Mutating a minibinder against a PH domain-containing protein

The target is a PH domain-containing protein from Pseudomonadota.

Target sequence: MSKLRLLQASAAADKAWMIEVRKLFGERDAGMARFHGRATGEPGTHLRELYDCYVKAQDAYDAR

Starting binder sequence: GDDDDLSEDEKRAFLKEQTKAFLKDTAPALSYFFANGGRPMSPAVVARAKKHQQHFKNLVLELMDGDKDVEAALDDLFEAIIKLISN

Here is the predicted structure of the unmutated complex.
Amino acid sequence: MSKLRLLQASAAADKAWMIEVRKLFGERDAGMARFHGRATGEPGTHLRELYDCYVKAQDAYDAR
Amino acid sequence: GDDDDLSEDEKRAFLKEQTKAFLKDTAPALSYFFANGGRPMSPAVVARAKKHQQHFKNLVLELMDGDKDVEAALDDLFEAIIKLISN
Repeated sequence: MSKLRLLQASAAADKAWMIEVRKLFGERDAGMARFHGRATGEPGTHLRELYDCYVKAQDAYDAR
Repeated sequence: GDDDDLSEDEKRAFLKEQTKAFLKDTAPALSYFFANGGRPMSPAVVARAKKHQQHFKNLVLELMDGDKDVEAALDDLFEAIIKLISN
């Protein structure tokens, strides 16, 4: 997969993850939750599923 | 087609959207940092900030054909931010 397509996939996964973070933490606190490590979610939750997808997309880019 | 996936207008729109998303994450975190007396962020927070910055830089440079002036400006900005929040 090309570099641009991997970046697009990462951006899409990030967006989906951060939409859920904003729902759970509020618009003002979402960025802080991300950087302070509070946005990874409990195992089995939708937030964790989105976080894992985001991590996978980033790892795919890094492994290229 | 990998390099032909986006038109020039699509690249501009994607870059604009990603810049807004980057600022939407970053600006509130910096505001919190200053409101909290500028106390140094933990190494884990700094690491997450660096990764976030690197990913955004990768996007910008891919969409701007690796423009060296843009790369240098982003490096300078991000280095300054990291020094600020880690000291």

All structures and binding outcomes here are computed predictions, not measurements.

1. Q: What do the binder mutations D5→E and L59→Y do? A: They are predicted to be neutral, so the starting sequence remains the template, the best design so far. On helix 2, the larger Y59 keeps leucine's contact with target L7 and also reaches target A11. Loop residue E5 finds no steady partner, while binder D4 gains a hydrogen bond to target S2. The added contacts bring no net benefit.

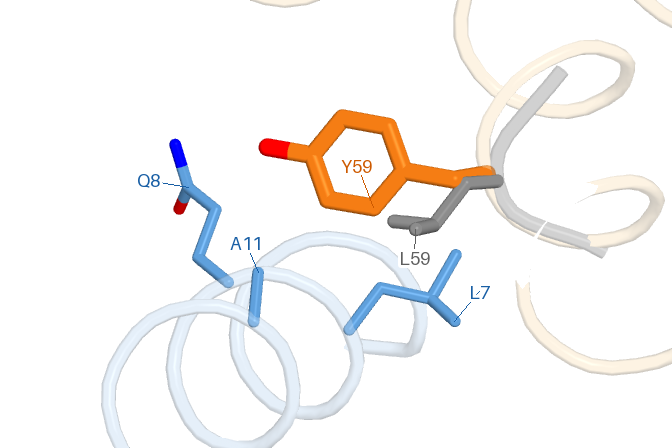
Binder L59→Y near target L7, Q8 and A11, with the old side chain gray, the new one orange and target residues blue. Only one of the repeated predictions is pictured each time, with dashes for its possible hydrogen bonds; the text follows the consensus of the predictions, so the two can differ.

2. Q: How does the binder fare with D2→Y and H52→V? A: It is expected to be a much weaker binder. In the template, D2 rests against target S2, and H52 against target R34 and F35. The mutant cannot be placed reliably on the target. Valine may be too short to replace the histidine ring, though either mutation could be responsible.

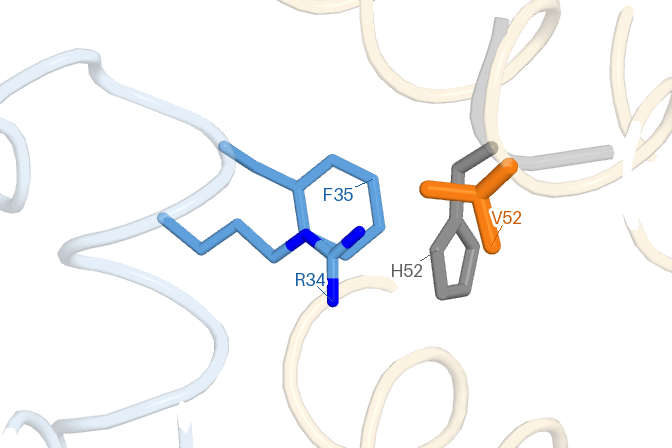
Binder H52→V beside target R34 and F35.

3. Q: What about D25→F, Y32→F and L63→N? A: The trio is computed to be highly unfavorable, and no dependable pose emerges. On helix 1 of the template, D25 sits near the like-charged target D14 but forms a salt bridge with target R34, which phenylalanine cannot do. The design also alters Y32, which lies on target M32, and L63, which grazes target L4, so the cause is uncertain.

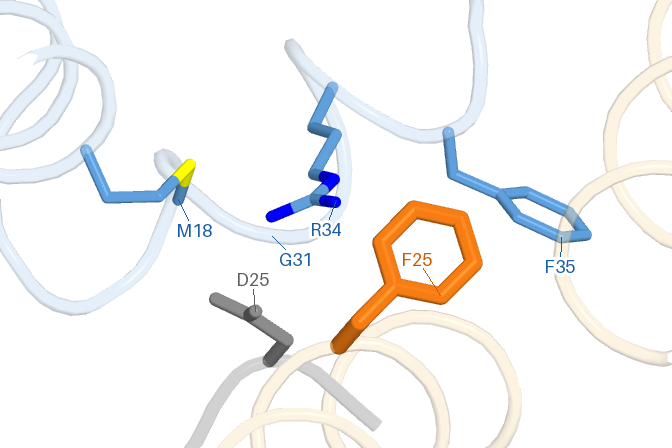
Binder D25→F among target M18, G31, R34 and F35.

4. Q: What happens with D2→N, Y32→E and R48→K? A: This design is far inferior by the score, and its placement is uncertain. The template's R48, on helix 2, hydrogen bonds to the backbone of target F35 and lies against target F35 and G37. Lysine keeps the charge but may lack the geometry for this. Its effect cannot be separated from the changes facing target S2 and M32.

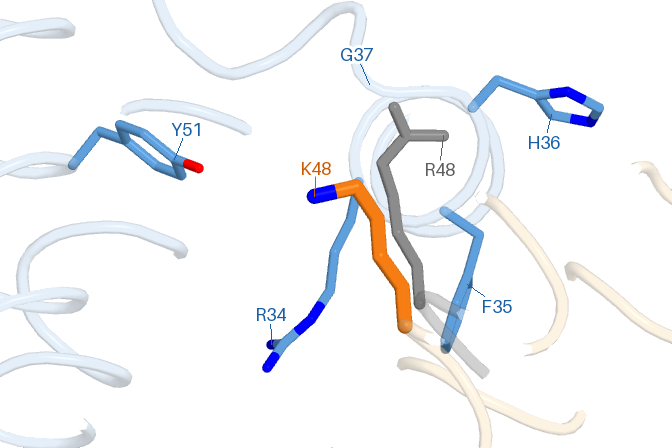
Binder R48→K with target R34, F35, H36 and G37.

5. Q: How do A29→Q and H55→Q compare with the template? A: They are predicted to be beneficial, and both enter the template. H55 rested on target S10, whereas Q55 packs against target Y54 and Q58 and hydrogen bonds to both. Q29 keeps alanine's contact with target F35. Elsewhere, binder K51 gains a salt bridge to target D62, and binder Y32 reaches target H36. The Q55 amide, both a donor and an acceptor, plausibly suits its polar partners, although neither mutation is tested alone.

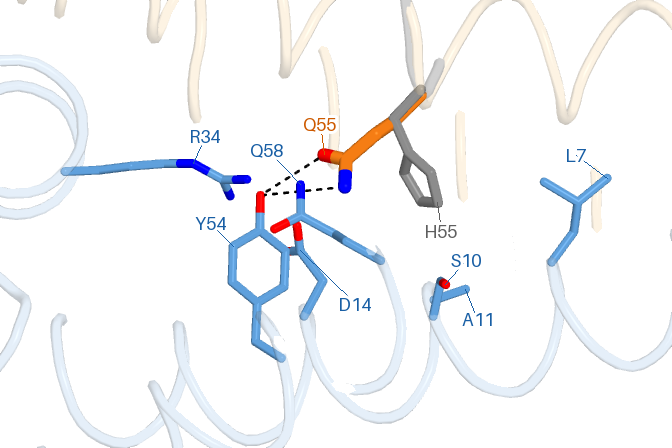
Binder H55→Q with nearby target residues including S10, Y54 and Q58.

6. Q: What comes of M41→Y and A44→S? A: The pair is about level by the score and is not kept. Loop residue M41 only brushes target H36, while the tyrosine ring packs against it. Binder Y32 loses its own contact with that histidine, so one contact may simply replace another. Position 44 has no steady partner before or after.

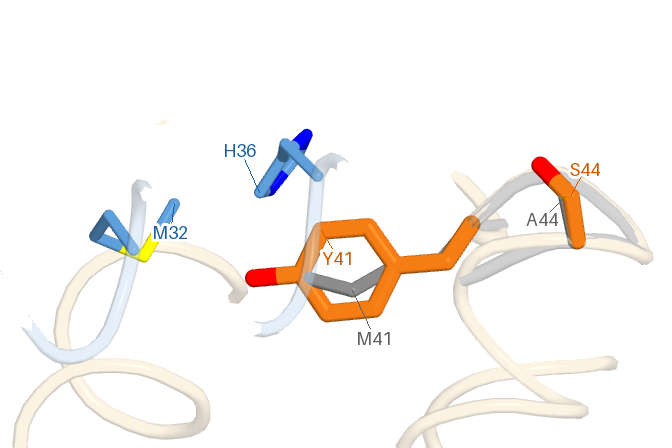
Binder M41→Y and A44→S with target M32 and H36.

7. Q: And if M41→Y is paired with K24→N? A: This combination is expected to hurt. Y41 again meets target H36, but N24 gives up lysine's salt bridge to target E27 and its packing against target R22. Those losses may outweigh the relief of removing a positive charge from beside that arginine.

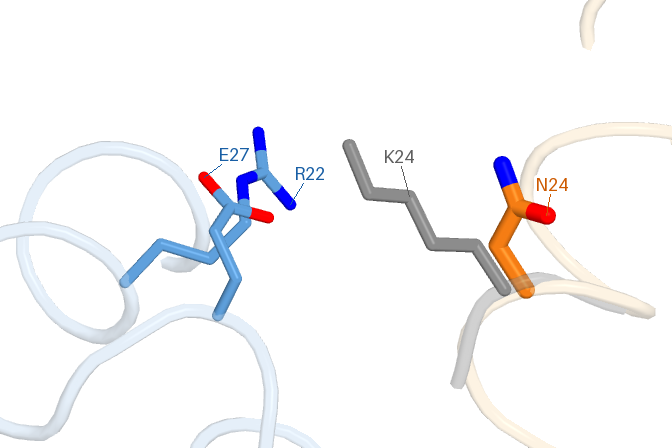
Binder K24→N beside target R22 and E27.

8. Q: What is the effect of K11→Q, A44→S and A49→I? A: They are predicted to be strongly deleterious. Q11 skims target L4, S44 stays unengaged, and I49 presses on target F35, which alanine hardly reached. Meanwhile, binder D25 loses target F35, binder Y32 loses target H36, and the K51 salt bridge to target D62 disappears. The branched isoleucine may be nudging its neighbors out of place.

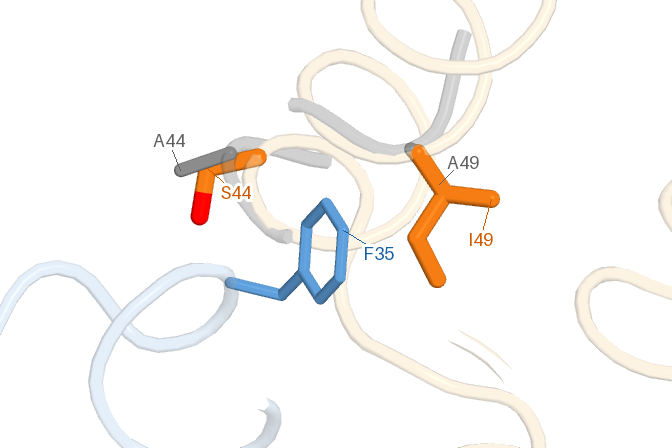
Binder A49→I and A44→S with target F35.

9. Q: Where do P28→L, R48→H and Q55→A lead? A: The result is expected to be a far weaker binder, with no reliable pose. P28 has only a glancing contact with target R28 in the template. Alanine cannot make Q55's hydrogen bonds to target Y54 and Q58, and histidine may fall short of the target F35 backbone. Either loss could matter.

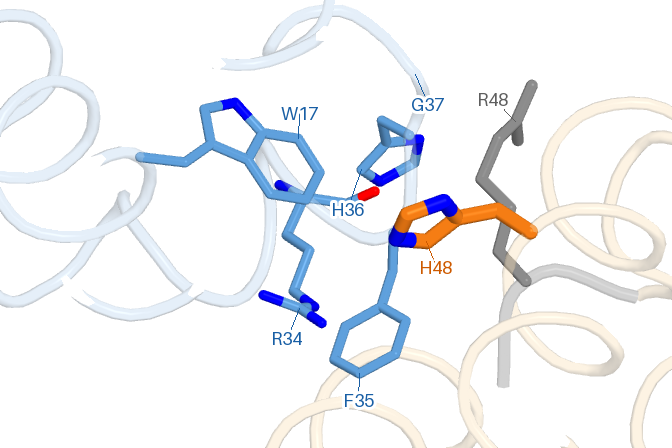
Binder R48→H near target R34, F35, H36 and G37.

10. Q: How does M41→Y do alongside N58→F? A: The pair is computed to be very unfavorable. N58 packs against target Y61, but F58 hardly reaches it, and Y41 now only grazes target M32. Binder Q55 also loses its hydrogen bond to target Y54 and its packing on target Y54 and Q58. Since M41→Y is tolerated in design 6, the bulky F58 is the likelier cause.

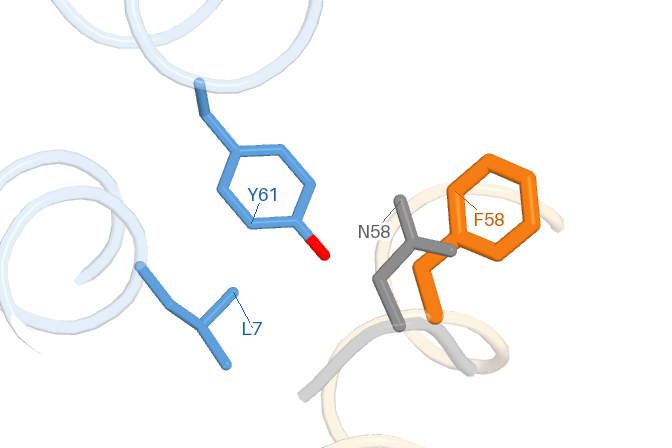
Binder N58→F with target L7 and Y61.

11. Q: What follows from Q29→E, Y32→L and K51→A? A: They are expected to hurt considerably. E29 still lies on target F35, while L32 keeps target M32 but loses target H36. A51 cannot form the salt bridge to target D62, and binder Q55 drops its hydrogen bond to target Q58. The cost may be spread over both helices.

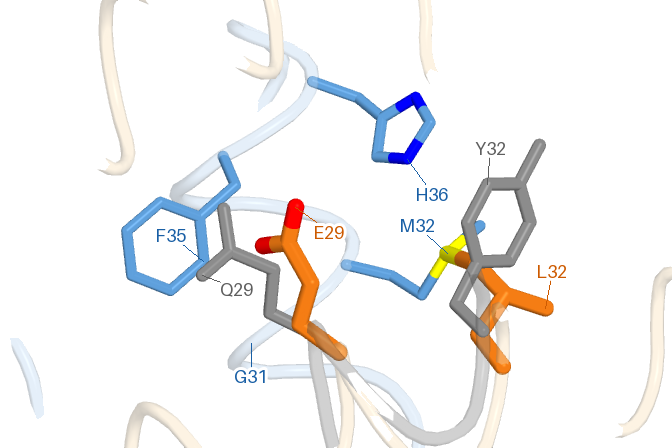
Binder Y32→L and Q29→E with target G31, M32, F35 and H36.

12. Q: What do K24→N, Y32→E and M41→Y do together? A: This design is expected to be a much stronger binder and becomes the template. E32 keeps contact with target M32 and hydrogen bonds to target H36, while Y41 packs against target F35 and H36. Binder P28 and Q29 settle onto target M32, and binder A49 onto target F35. N24 has no steady partner, and binder D25 loses its salt bridge to target R34. Only Y32→E separates this from design 7, so glutamate makes the difference in this setting, perhaps because its carboxylate suits the histidine. Design 4 shows that it is no guarantee in other company.

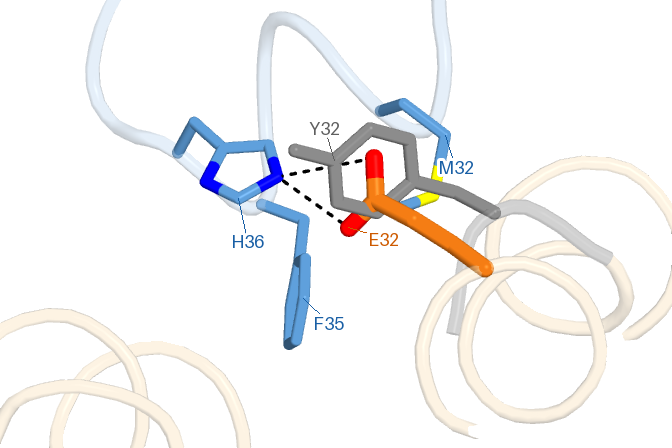
Binder Y32→E beside target M32, F35 and H36.

13. Q: How about Q29→E, A49→L and K51→R? A: The design is markedly inferior by the score. E29 leaves target M32 and hydrogen bonds to target H36, while binder E32 loses that bond. L49 stays on target F35, but binder Y41 comes off it, possibly through crowding. Despite keeping its charge, R51 rests on target Q58 instead of pairing with target D62.

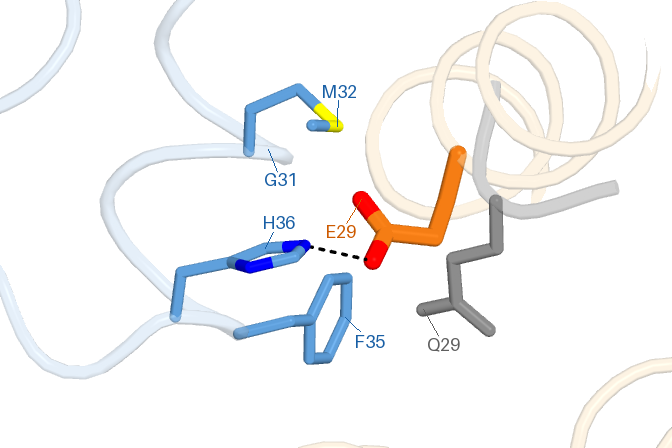
Binder Q29→E among target G31, M32, F35 and H36.

14. Q: What if the mutations are E32→H, R48→Y and H52→Y? A: They are predicted to be severely deleterious, and the complex cannot be modelled with confidence. They replace the side chains that hydrogen bond to target H36 and the target F35 backbone, along with the one lying on target R34. The new rings may fit this patch poorly.

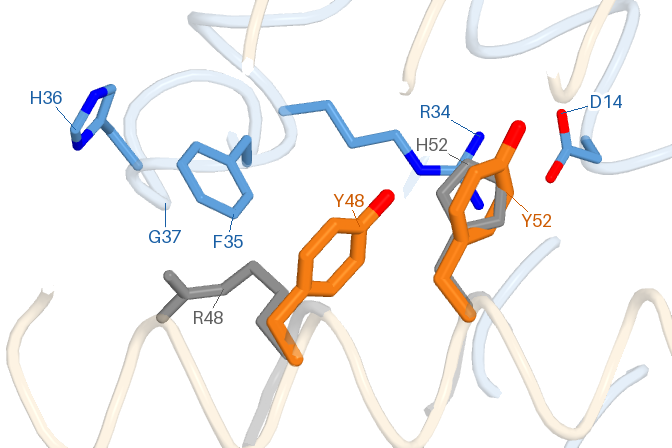
Binder R48→Y and H52→Y, laid onto the template's pose, near target R34, F35, H36 and G37.

15. Q: How do Q29→W and H52→Y perform? A: They are computed to be strongly unfavorable. W29 keeps target F35 but loses target M32, and Y52 stays against target R34. Binder I85, on helix 3, loses touch with target F35. Extra bulk may be at fault, but these modest contact changes do not explain so large a drop.

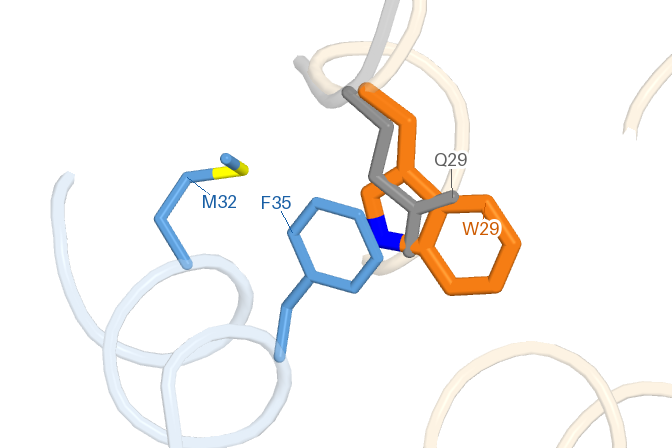
Binder Q29→W with target M32 and F35.

16. Q: What results from D3→N, F14→K and Q29→V? A: The design is expected to be a weaker binder. F14 covers target Q8 and A11, whereas K14 merely brushes Q8. N3 stays peripheral, and V29 retains target M32 and F35. However, binder P28, Y41 and Q55 lose their packing on target M32, F35 and Q58, respectively. Both the missing aromatic ring and this loosening may contribute.

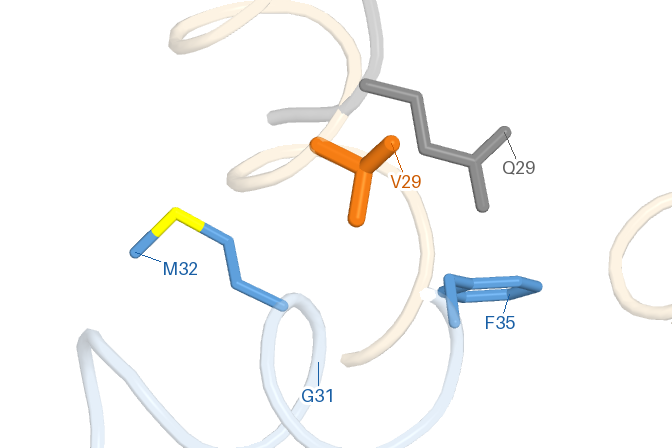
Binder Q29→V near target G31, M32 and F35.

Design 12 is the best overall and is predicted to bind far more strongly than the start. It carries K24→N, A29→Q, Y32→E, M41→Y and H55→Q.

Final binder sequence: GDDDDLSEDEKRAFLKEQTKAFLNDTAPQLSEFFANGGRPYSPAVVARAKKHQQQFKNLVLELMDGDKDVEAALDDLFEAIIKLISN

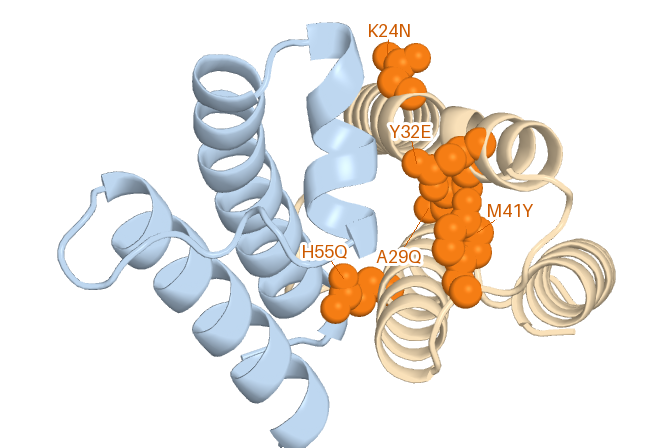
The whole final complex, with the target pale blue, the binder pale orange and side chains that differ from the start as orange spheres.

The predictions favor a binder that closely surrounds target M32, F35 and H36. That means glutamate at 32 to hydrogen bond with the histidine, together with tyrosine at 41 and glutamine at 29 for packing. They also favor keeping R48 for its backbone hydrogen bond, a small alanine at 49, and H52 against target R34.

Elsewhere on helix 2, the preferred side chains are polar: K51 pairing with target D62, Q55 bonding to target Y54 and Q58, and N58 against target Y61. On helix 1, the aromatic F14 appears worth keeping over target Q8 and A11, while the starting salt bridges of binder K24 and D25 are dispensable in the best design.

The predictions disfavor designs with bulkier residues at 49 or 58, tryptophan or glutamate at 29, or replacements for R48, K51 or H52. These mutations all come in combinations, so each preference is an inference that may depend on its neighbors.